# Side-chain recognition between a minibinder and a HAD superfamily hydrolase

The target, a HAD superfamily hydrolase from Prevotellaceae: MTAKLSFMKDKVVFFDLDDTLYHEVDFLKSAYREIASFIETNYHLQGIYAEMMGYWQASENVFQCLLASHSLHDLTIQDLLLHYRAHVPQITLSIETQHTLEHLHAKGIRMGLITDGRTLTQQNKIAALGIKKYFEEQDIYISEAFGSEKTEGKSFQDVQQRYGENSEIFYVGDNPKKDFAWPNALGWITICLLDDGQNIHSQQFNVDESCLPQYKIHHIEDLCKLIDENSFD

The starting 84-residue minibinder: SVEAYLALPVEEQYRILLAMYERYAASGDDSEIKSFARQLSDQQQAEVGRYIESNGLMKDPDSRGLFEFLADDDGTLSAHFRRN

Predicted complex (target, then binder):
């Protein structure tokens, strides 16, 4: 008889979406391509995507600069924001992320999402990435639909109530300012995917100790080793 | 209530949201304005944003702050309008 079998718990992994399962800048580029196409068609202009990317790379206010540079009658910043939020994105899952999700799924590890954002926007991302099949509906927390953002902790507490007695819970995110304080306080295992240079929000670790991840990984596929082999001390 | 708010002219909607934003700006606590704004659709929030934009209110710091707050879910979109 092995004492190890009496202490094993099921494993459950919750993910952030943006800059964790895909690069959020790809959503931005997808939106800019669609906005540029709309403007070029309706206002008979050219080169709008390259112009918008130029403003973005220069850290300018992209929509304000775009509207100031052209006579786009009846088009407002709010129109551009609504288009950005509602567009159907042309984004894809990396091969590394696809393999990671397939591996965890094949091992019977339950997976979920905790993401801040607008309901339609995040649903469109989930659909475009083809990842809906990995998650039960009740394990997808989008802050607008749920009514609470990550920093308020209610989504993490709801997961804790549903899984905490029977499962070892992992949270994988990218942003110490908002991702790790609540799951740390709940006794979860927290893992930060390190920025490969493409994160939209600066990844910073000069935060309170309670906000720091327990583990840092350079590649999403490193998650498999962390979860499968008890490589933690 | 949200039903009562939605029945008002956009000018009054703006005044209500601005008052919530001013309380947030004074206290650092955004729970009131976030809780209320979450009950509004993107289109309903955009009506107030458009009102601010169309009536020269972007020059007023508190109204610009409200505009940016309503537009900014996660800091990503703020780069599109934070100049000046």
């Amino acid at each position: 008889m092995t004492a190890k079998l009496s202490f094993m718990k099921d494993k459950v992994v919750f993910f952030d979406l943006d800059d964790t399962l895909y690069h959020e800048v790809d959503f931005l580029k997808s939106a800019y391509r669609e906005i540029a196409s709309f403007i070029e068609t309706n206002y008979h202009l050219q080169g709008i995507y390259a112009e918008m990317m130029g403003y973005w790379q220069a850290s300018e206010n992209v929509f304000q600069c775009l509207l100031a540079s052209h006579s786009l009658h009846d088009l407002t910043i709010q129109d551009l924001l609504l288009h950005y939020r509602a567009h159907v994105p042309q984004i894809t899952l990396s091969i590394e992320t696809q393999h990671t999700l397939e591996h965890l799924h094949a091992k019977g590890i339950r997976m979920g999402l905790i993401t801040d954002g607008r309901t339609l926007t995040q649903q469109n991302k989930i659909a475009a990435l083809g990842i809906k099949k990995y998650f039960e509906e009740q394990d997808i927390y989008i802050s607008e639909a749920f009514g609470s953002e990550k920093t308020e902790g209610k989504s993490f507490q709801d997961v804790q109530q549903r899984y905490g007695e029977n499962s070892e819970i992992f949270y994988v995110g990218d942003n110490p300012k908002k991702d790790f304080a609540w799951p740390n306080a709940l006794g979860w295992i927290t893992i930060c995917l390190l920025d490969d240079g493409q994160n939209i929000h600066s990844q910073q670790f000069n935060v309170d100790e309670s906000c720091l991840p327990q583990y840092k990984i350079h590649h999403i596929e490193d998650l498999c080793k962390l979860i499968d082999e008890n490589s933690f001390d | 209530s949200v039903e009562a708010y939605l029945a008002l002219p956009v000018e009054e909607q703006y005044r209500i949201l601005l008052a919530m934003y001013e309380r947030y700006a004074a206290s650092g606590d955004d729970s009131e304005i976030k809780s209320f704004a979450r009950q509004l659709s993107d289109q309903q929030q955009a009506e107030v944003g458009r009102y601010i934009e169309s009536n020269g209110l972007m020059k007023d710091p508190d109204s610009r702050g409200l505009f940016e707050f309503l537009a900014d879910d996660d800091g990503t979109l703020s780069a599109h309008f934070r100049r000046n």

The site on the target combined a hydrophobic patch (I77, L81 and L82), an aromatic side chain (W56), two arginines (R85 and R118) and an acidic region (E144, E149 and E152). The binder met it with three helices and a long C-terminal loop. All structures and changes in binding described here came from computation rather than experiment.

Each candidate was built from and compared with the current lead, initially the starting design. Mutations always refer to the binder.

## E53D

The E53D candidate was predicted to bind worse. In helix 4 of the binder, E53 had rested against target T76 and I77 and hydrogen-bonded to the I77 backbone. The variant could not be placed reliably. Aspartate keeps the charge but is one methylene shorter, so it may have fallen short of that backbone.

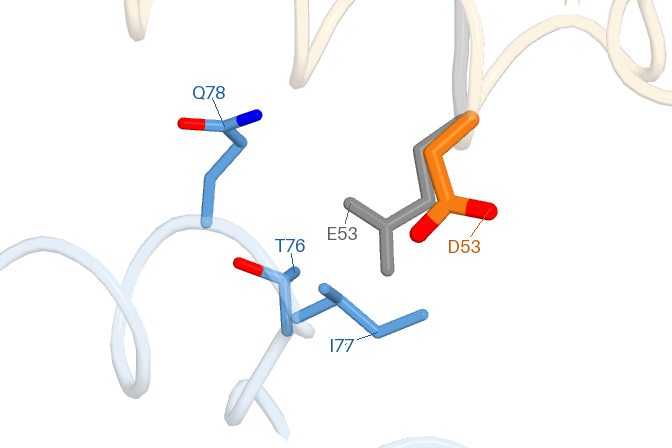
E53D, overlaid on the earlier pose, near target T76, I77 and Q78, with the old side chain gray, the new one orange and target residues blue. In every panel, a dashed line is a polar contact in that particular model; some don't hold up in repeat predictions, and the text doesn't count them.

## E53Q

E53Q also weakened predicted binding, and no dependable arrangement of the complex emerged. Glutamine preserves the length of glutamate but replaces one oxygen with a hydrogen-bond donor and removes the charge. Together with E53D, this suggested that the contact at target I77 needed both reach and a carboxylate.

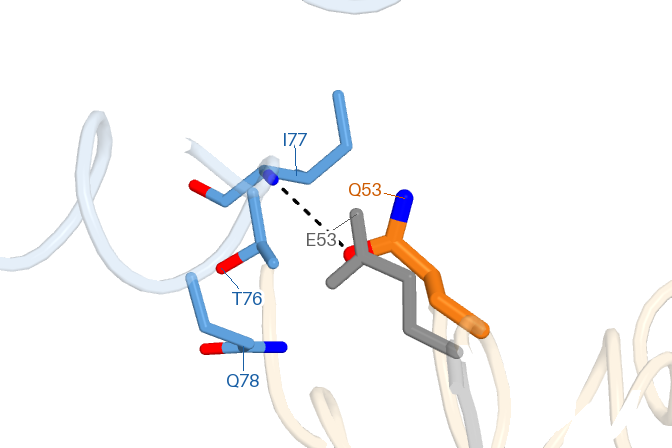
E53Q beside target T76, I77 and Q78.

## R83V

With R83V, predicted binding was about the same, and the mutation was not kept. This loop arginine had only grazed target N61 and Q64, and valine found no lasting partner, so there was apparently little to lose.

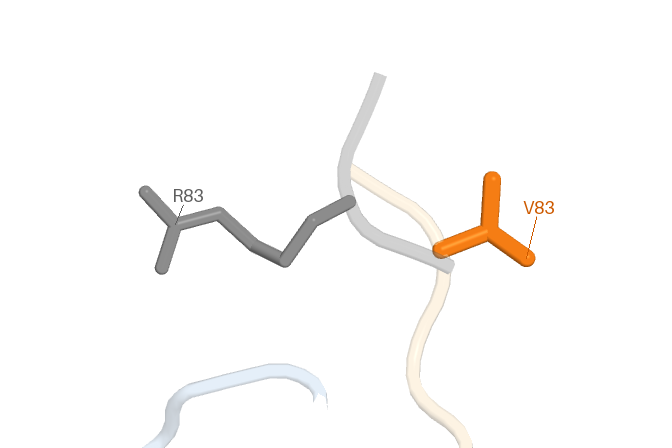
R83V, with the old binder overlaid on the new pose and no target residue near enough to draw.

## E53K

E53K was predicted to bind worse, leaving the starting design as the current lead. The variant's position on the target was uncertain. Lysine reverses the charge and its ammonium group cannot accept a hydrogen bond, which probably made it a poor substitute at the backbone of target I77.

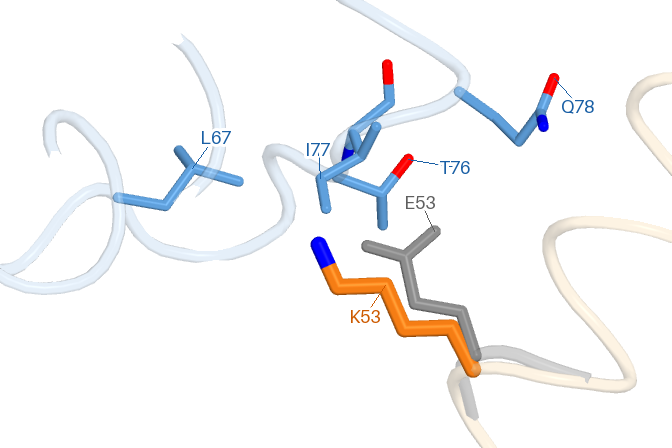
E53K, overlaid on the earlier pose, near target L67, T76, I77 and Q78.

## S78P/A79W

The S78P/A79W candidate was predicted to bind better and became the current lead. Binder position 78 had no persistent contact before or after, while tryptophan replaced alanine against target W56. Elsewhere, binder D74 gained a hydrogen bond to target S143 and lost a salt bridge to target K178.

An indole offers more packing surface than a methyl group, and proline may have stiffened the loop. Neither mutation was tried alone, so their shares remained unknown.

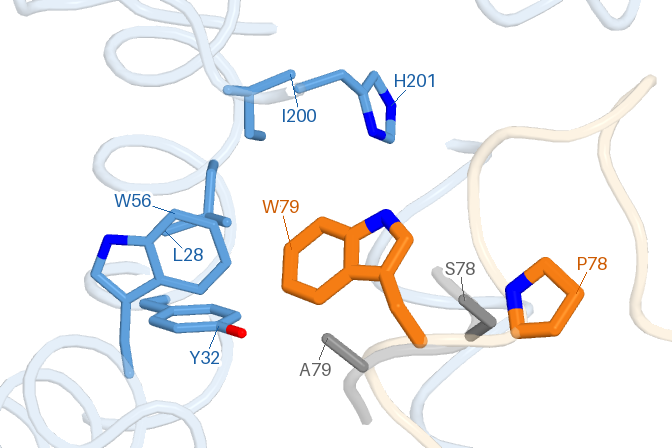
S78P/A79W with target L28, Y32, W56, I200 and H201.

## D73L

D73L improved predicted binding and was carried forward. The loop aspartate had formed salt bridges with target R85 and R118, whereas leucine merely brushed target R118 and E149. These direct contacts did not explain the gain. Neighboring binder D74 now lay against target G117, so the loop may have settled more favorably.

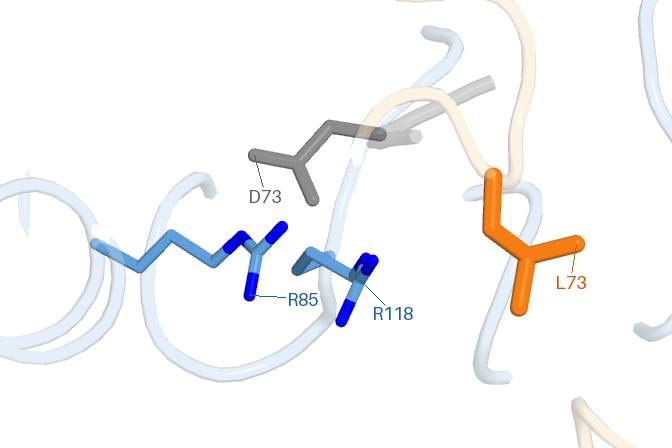
D73L near target R85 and R118.

## L73P

L73P was predicted to bind worse than the current lead. Proline made the same glancing contacts as leucine, but binder D74 lost its packing against target G117, and binder K34 its salt bridge to target E152. The proline ring restricts the backbone and may have disturbed the loop's fit.

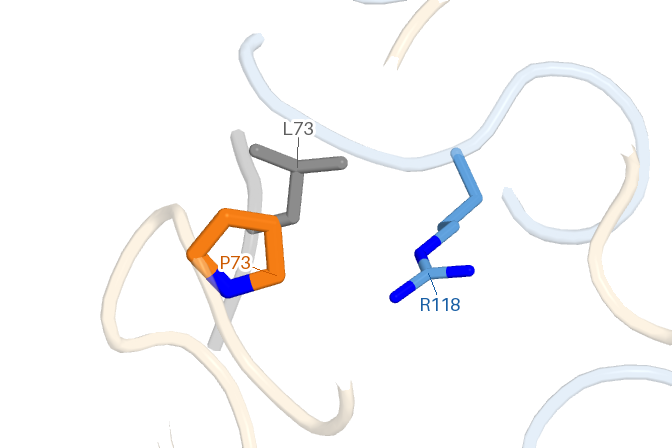
L73P beside target R118.

## F67N/L73E

Predicted binding was far worse for F67N/L73E, and the complex had no reliable geometry. In helix 5, binder F67 had covered target I77, Q78 and L81, a largely nonpolar surface ill suited to small, polar asparagine. Glutamate also restored a negative charge at binder position 73. Either change could have contributed.

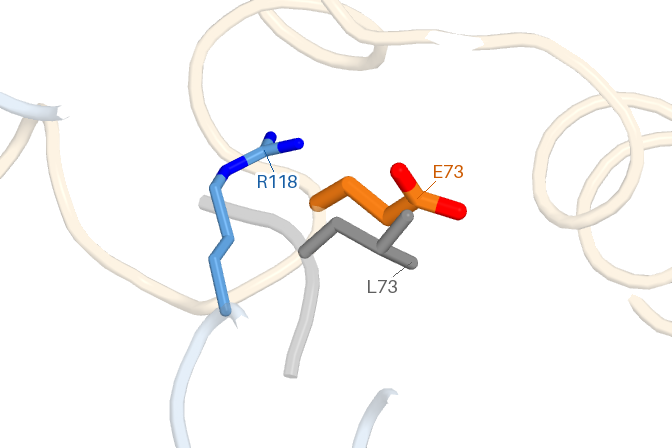
The L73E mutation of this pair, beside target R118.

## G49Y

The G49Y candidate was predicted to bind far worse. The glycine in helix 4 had only skimmed target Q78, yet with tyrosine the binder could not be confidently positioned. A bulky ring probably lacked room where the helices approached each other.

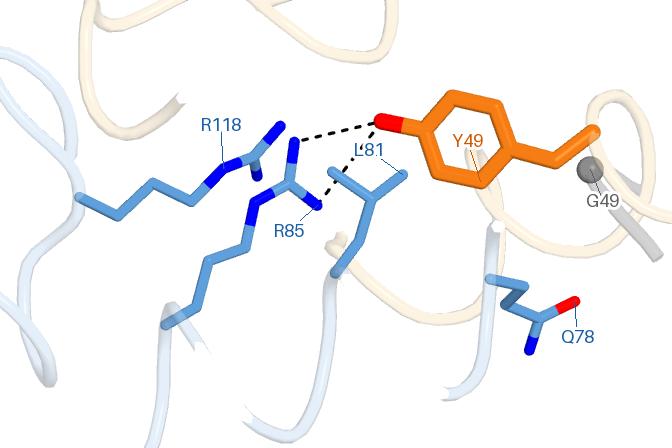
G49Y among target Q78, L81, R85 and R118.

## E53F

E53F made predicted binding far worse and left the binding mode unresolved. In the current lead, the glutamate hydrogen-bonded to the backbones of target I77 and Q78. A phenyl ring cannot do this, and its bulk may have added to the penalty.

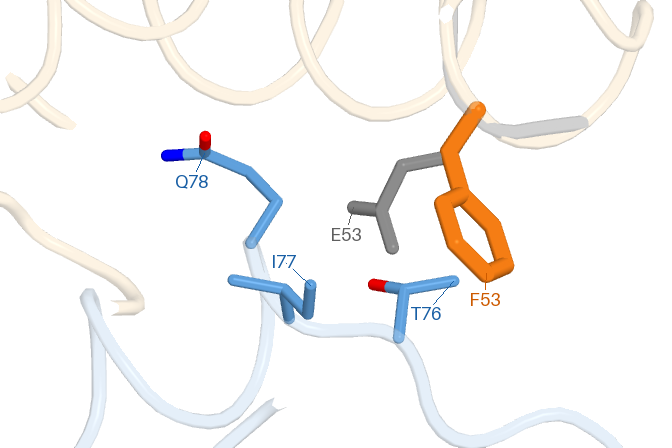
E53F, overlaid on the earlier pose, near target T76, I77 and Q78.

## F81Q

With F81Q, the binder was predicted to bind worse. The loop phenylalanine had leaned on target I77, while glutamine hydrogen-bonded to target N61 and the backbones of V62 and F63. Binder R38 also lost its salt bridge to target E149. New hydrogen bonds must repay the cost of shedding water, and these apparently did not offset the losses.

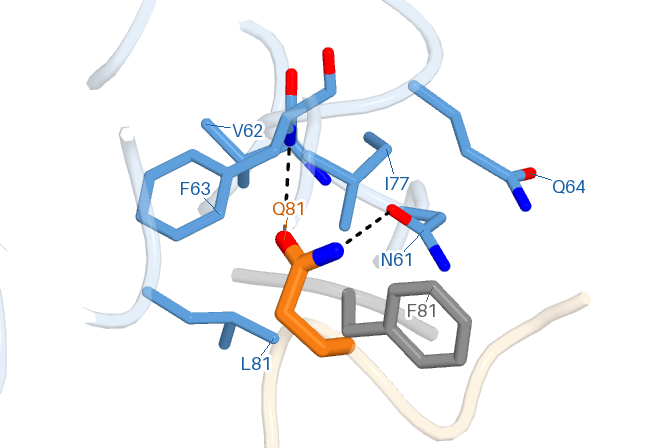
F81Q with target N61, V62, F63, Q64, I77 and L81.

## K34Y

K34Y lowered predicted affinity. From helix 3, the lysine had formed salt bridges with target E149 and E152, whereas tyrosine offered only a hydrogen bond to E149. The bridge from binder R38 to that glutamate disappeared as well. The acidic region seemed to prefer a positive partner.

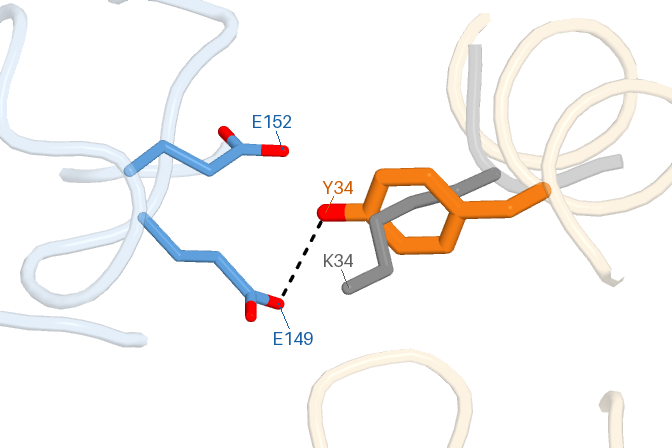
K34Y facing target E149 and E152.

## G75P/F81M

G75P/F81M was predicted to bind far worse. The backbone of binder G75 had hydrogen-bonded to target E149, and binder F81 had contacted target I77. Neither replacement held a stable contact. Proline lacks the backbone NH and methionine the flat aromatic face, but their effects could not be separated.

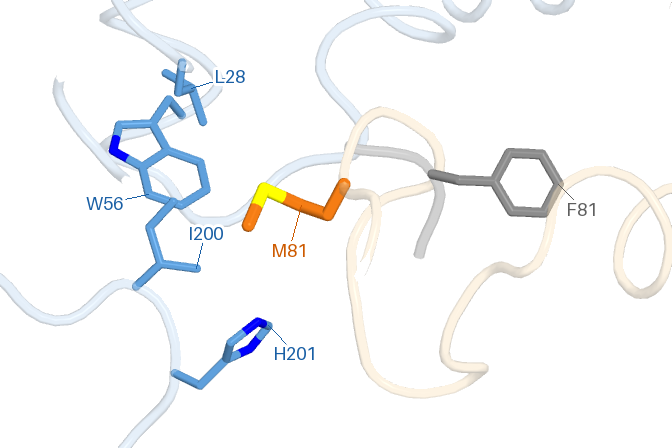
F81M, with the old binder overlaid on the new pose, near target L28, W56, I200 and H201.

## S54R

The S54R candidate was predicted to bind better and took over as the current lead. The serine in helix 4 had no regular partner. Arginine hydrogen-bonded to the backbone of target D74 and lay against target T76. Its length probably let it extend the contact area beside binder E53.

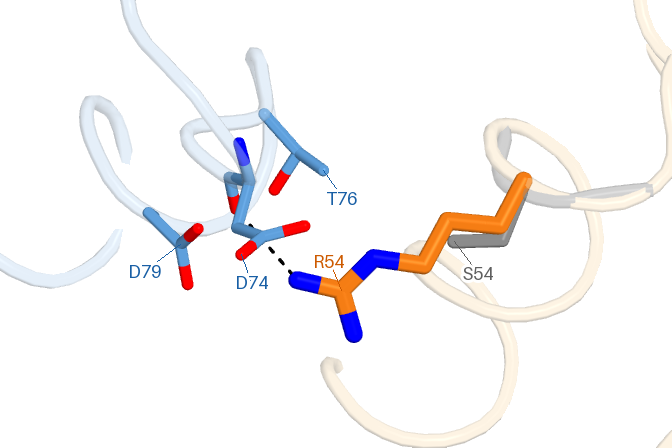
S54R near target D74, T76 and D79.

## T76E/P78N

T76E/P78N left predicted binding essentially unchanged and was not retained. Binder T76 had lightly touched target E24, R85 and R118, and glutamate now formed a salt bridge with R85 and packed against R118. Binder position 78 still had no lasting contact. The bridge may have been worth little, or losing proline may have cancelled its benefit.

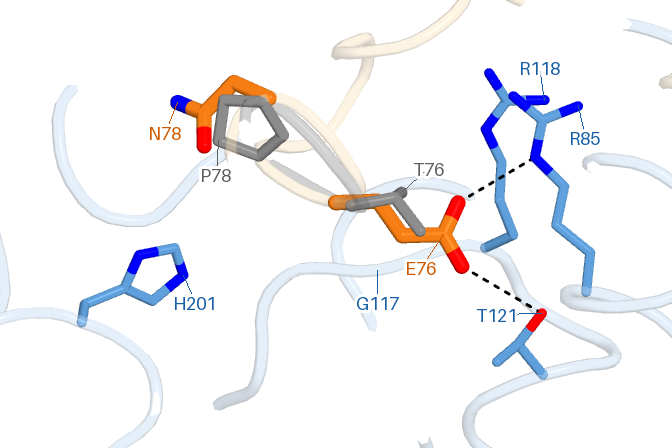
T76E/P78N with target R85, G117, R118, T121 and H201.

## E53F/F81I

For E53F/F81I, predicted binding was far worse, with no trustworthy placement. The pair removed both the glutamate that bound the target backbone and the ring that lay on target I77 and L81. E53F alone had been very damaging in the previous lead, so little could be inferred about isoleucine.

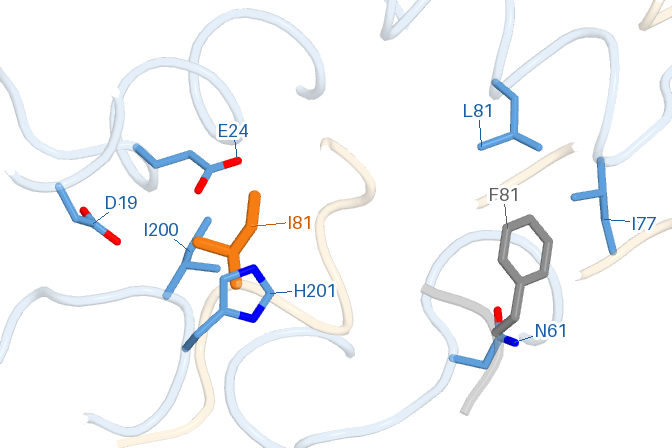
F81I, overlaid on the earlier pose, with target residues including N61, I77 and L81.

## D74K

D74K was predicted to bind worse. Despite sitting near acidic target E144 and E149, the loop aspartate had hydrogen-bonded to target S143 and the E144 backbone, while its own backbone bonded to target G117 and E149. Lysine gained a salt bridge to target E144 but lost this network, and binder Q45 and L70 lost hydrogen bonds to target R118. Precise fit apparently outweighed charge matching.

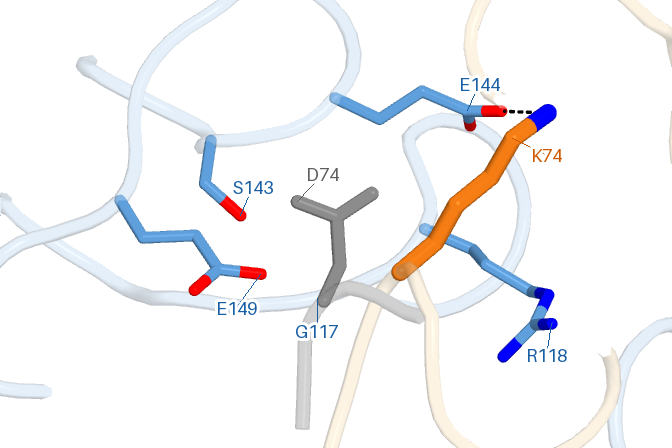
D74K among target G117, R118, S143, E144 and E149.

## E53F in the S54R background

E53F was again predicted to bind far worse, and no reliable complex emerged. The added arginine at binder position 54 evidently could not make up for losing the glutamate's hydrogen bonds to target I77 and Q78.

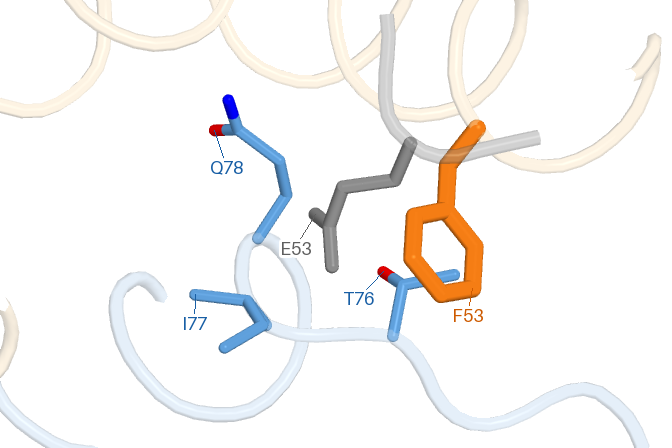
E53F beside target T76, I77 and Q78.

## The resulting design and the target's preferences

The best design carried S54R/D73L/S78P/A79W and was predicted to bind far better than the start, with a confidently modelled interface.

Its sequence: SVEAYLALPVEEQYRILLAMYERYAASGDDSEIKSFARQLSDQQQAEVGRYIERNGLMKDPDSRGLFEFLADLDGTLPWHFRRN

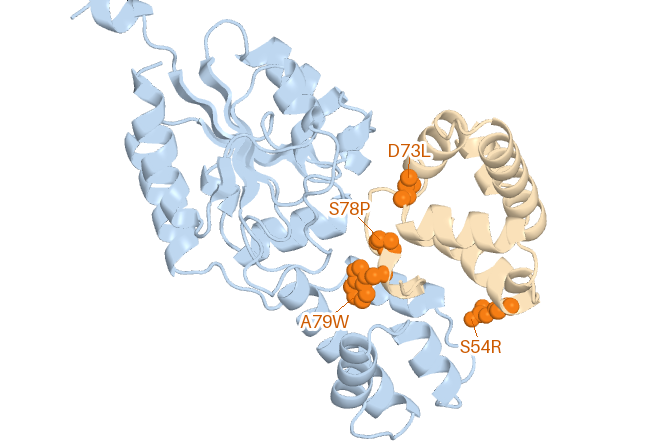
The whole final complex, with the target pale blue, the binder pale orange and side chains that differ from the start as orange spheres.

Around the target's hydrophobic patch, the predictions favored glutamate at binder position 53 to engage the backbone of target I77 and Q78, arginine beside it at 54, and glycine over a bulky ring at 49. They favored phenylalanine at binder position 81 and, on the evidence of a paired mutation only, at 67.

Toward the acidic region, they favored lysine at binder position 34, leucine at 73 and a hydrogen-bonding aspartate at 74. Binder W79, packed against target W56 and I200, was favored together with P78.

The changes to avoid, by these predictions, were shortening, neutralizing, reversing or enlarging binder E53, crowding position 49, making the interface phenylalanines polar, and placing proline at 73 or possibly 75. An added salt bridge did not by itself improve predicted binding, especially where it displaced a well-fitted hydrogen-bond network.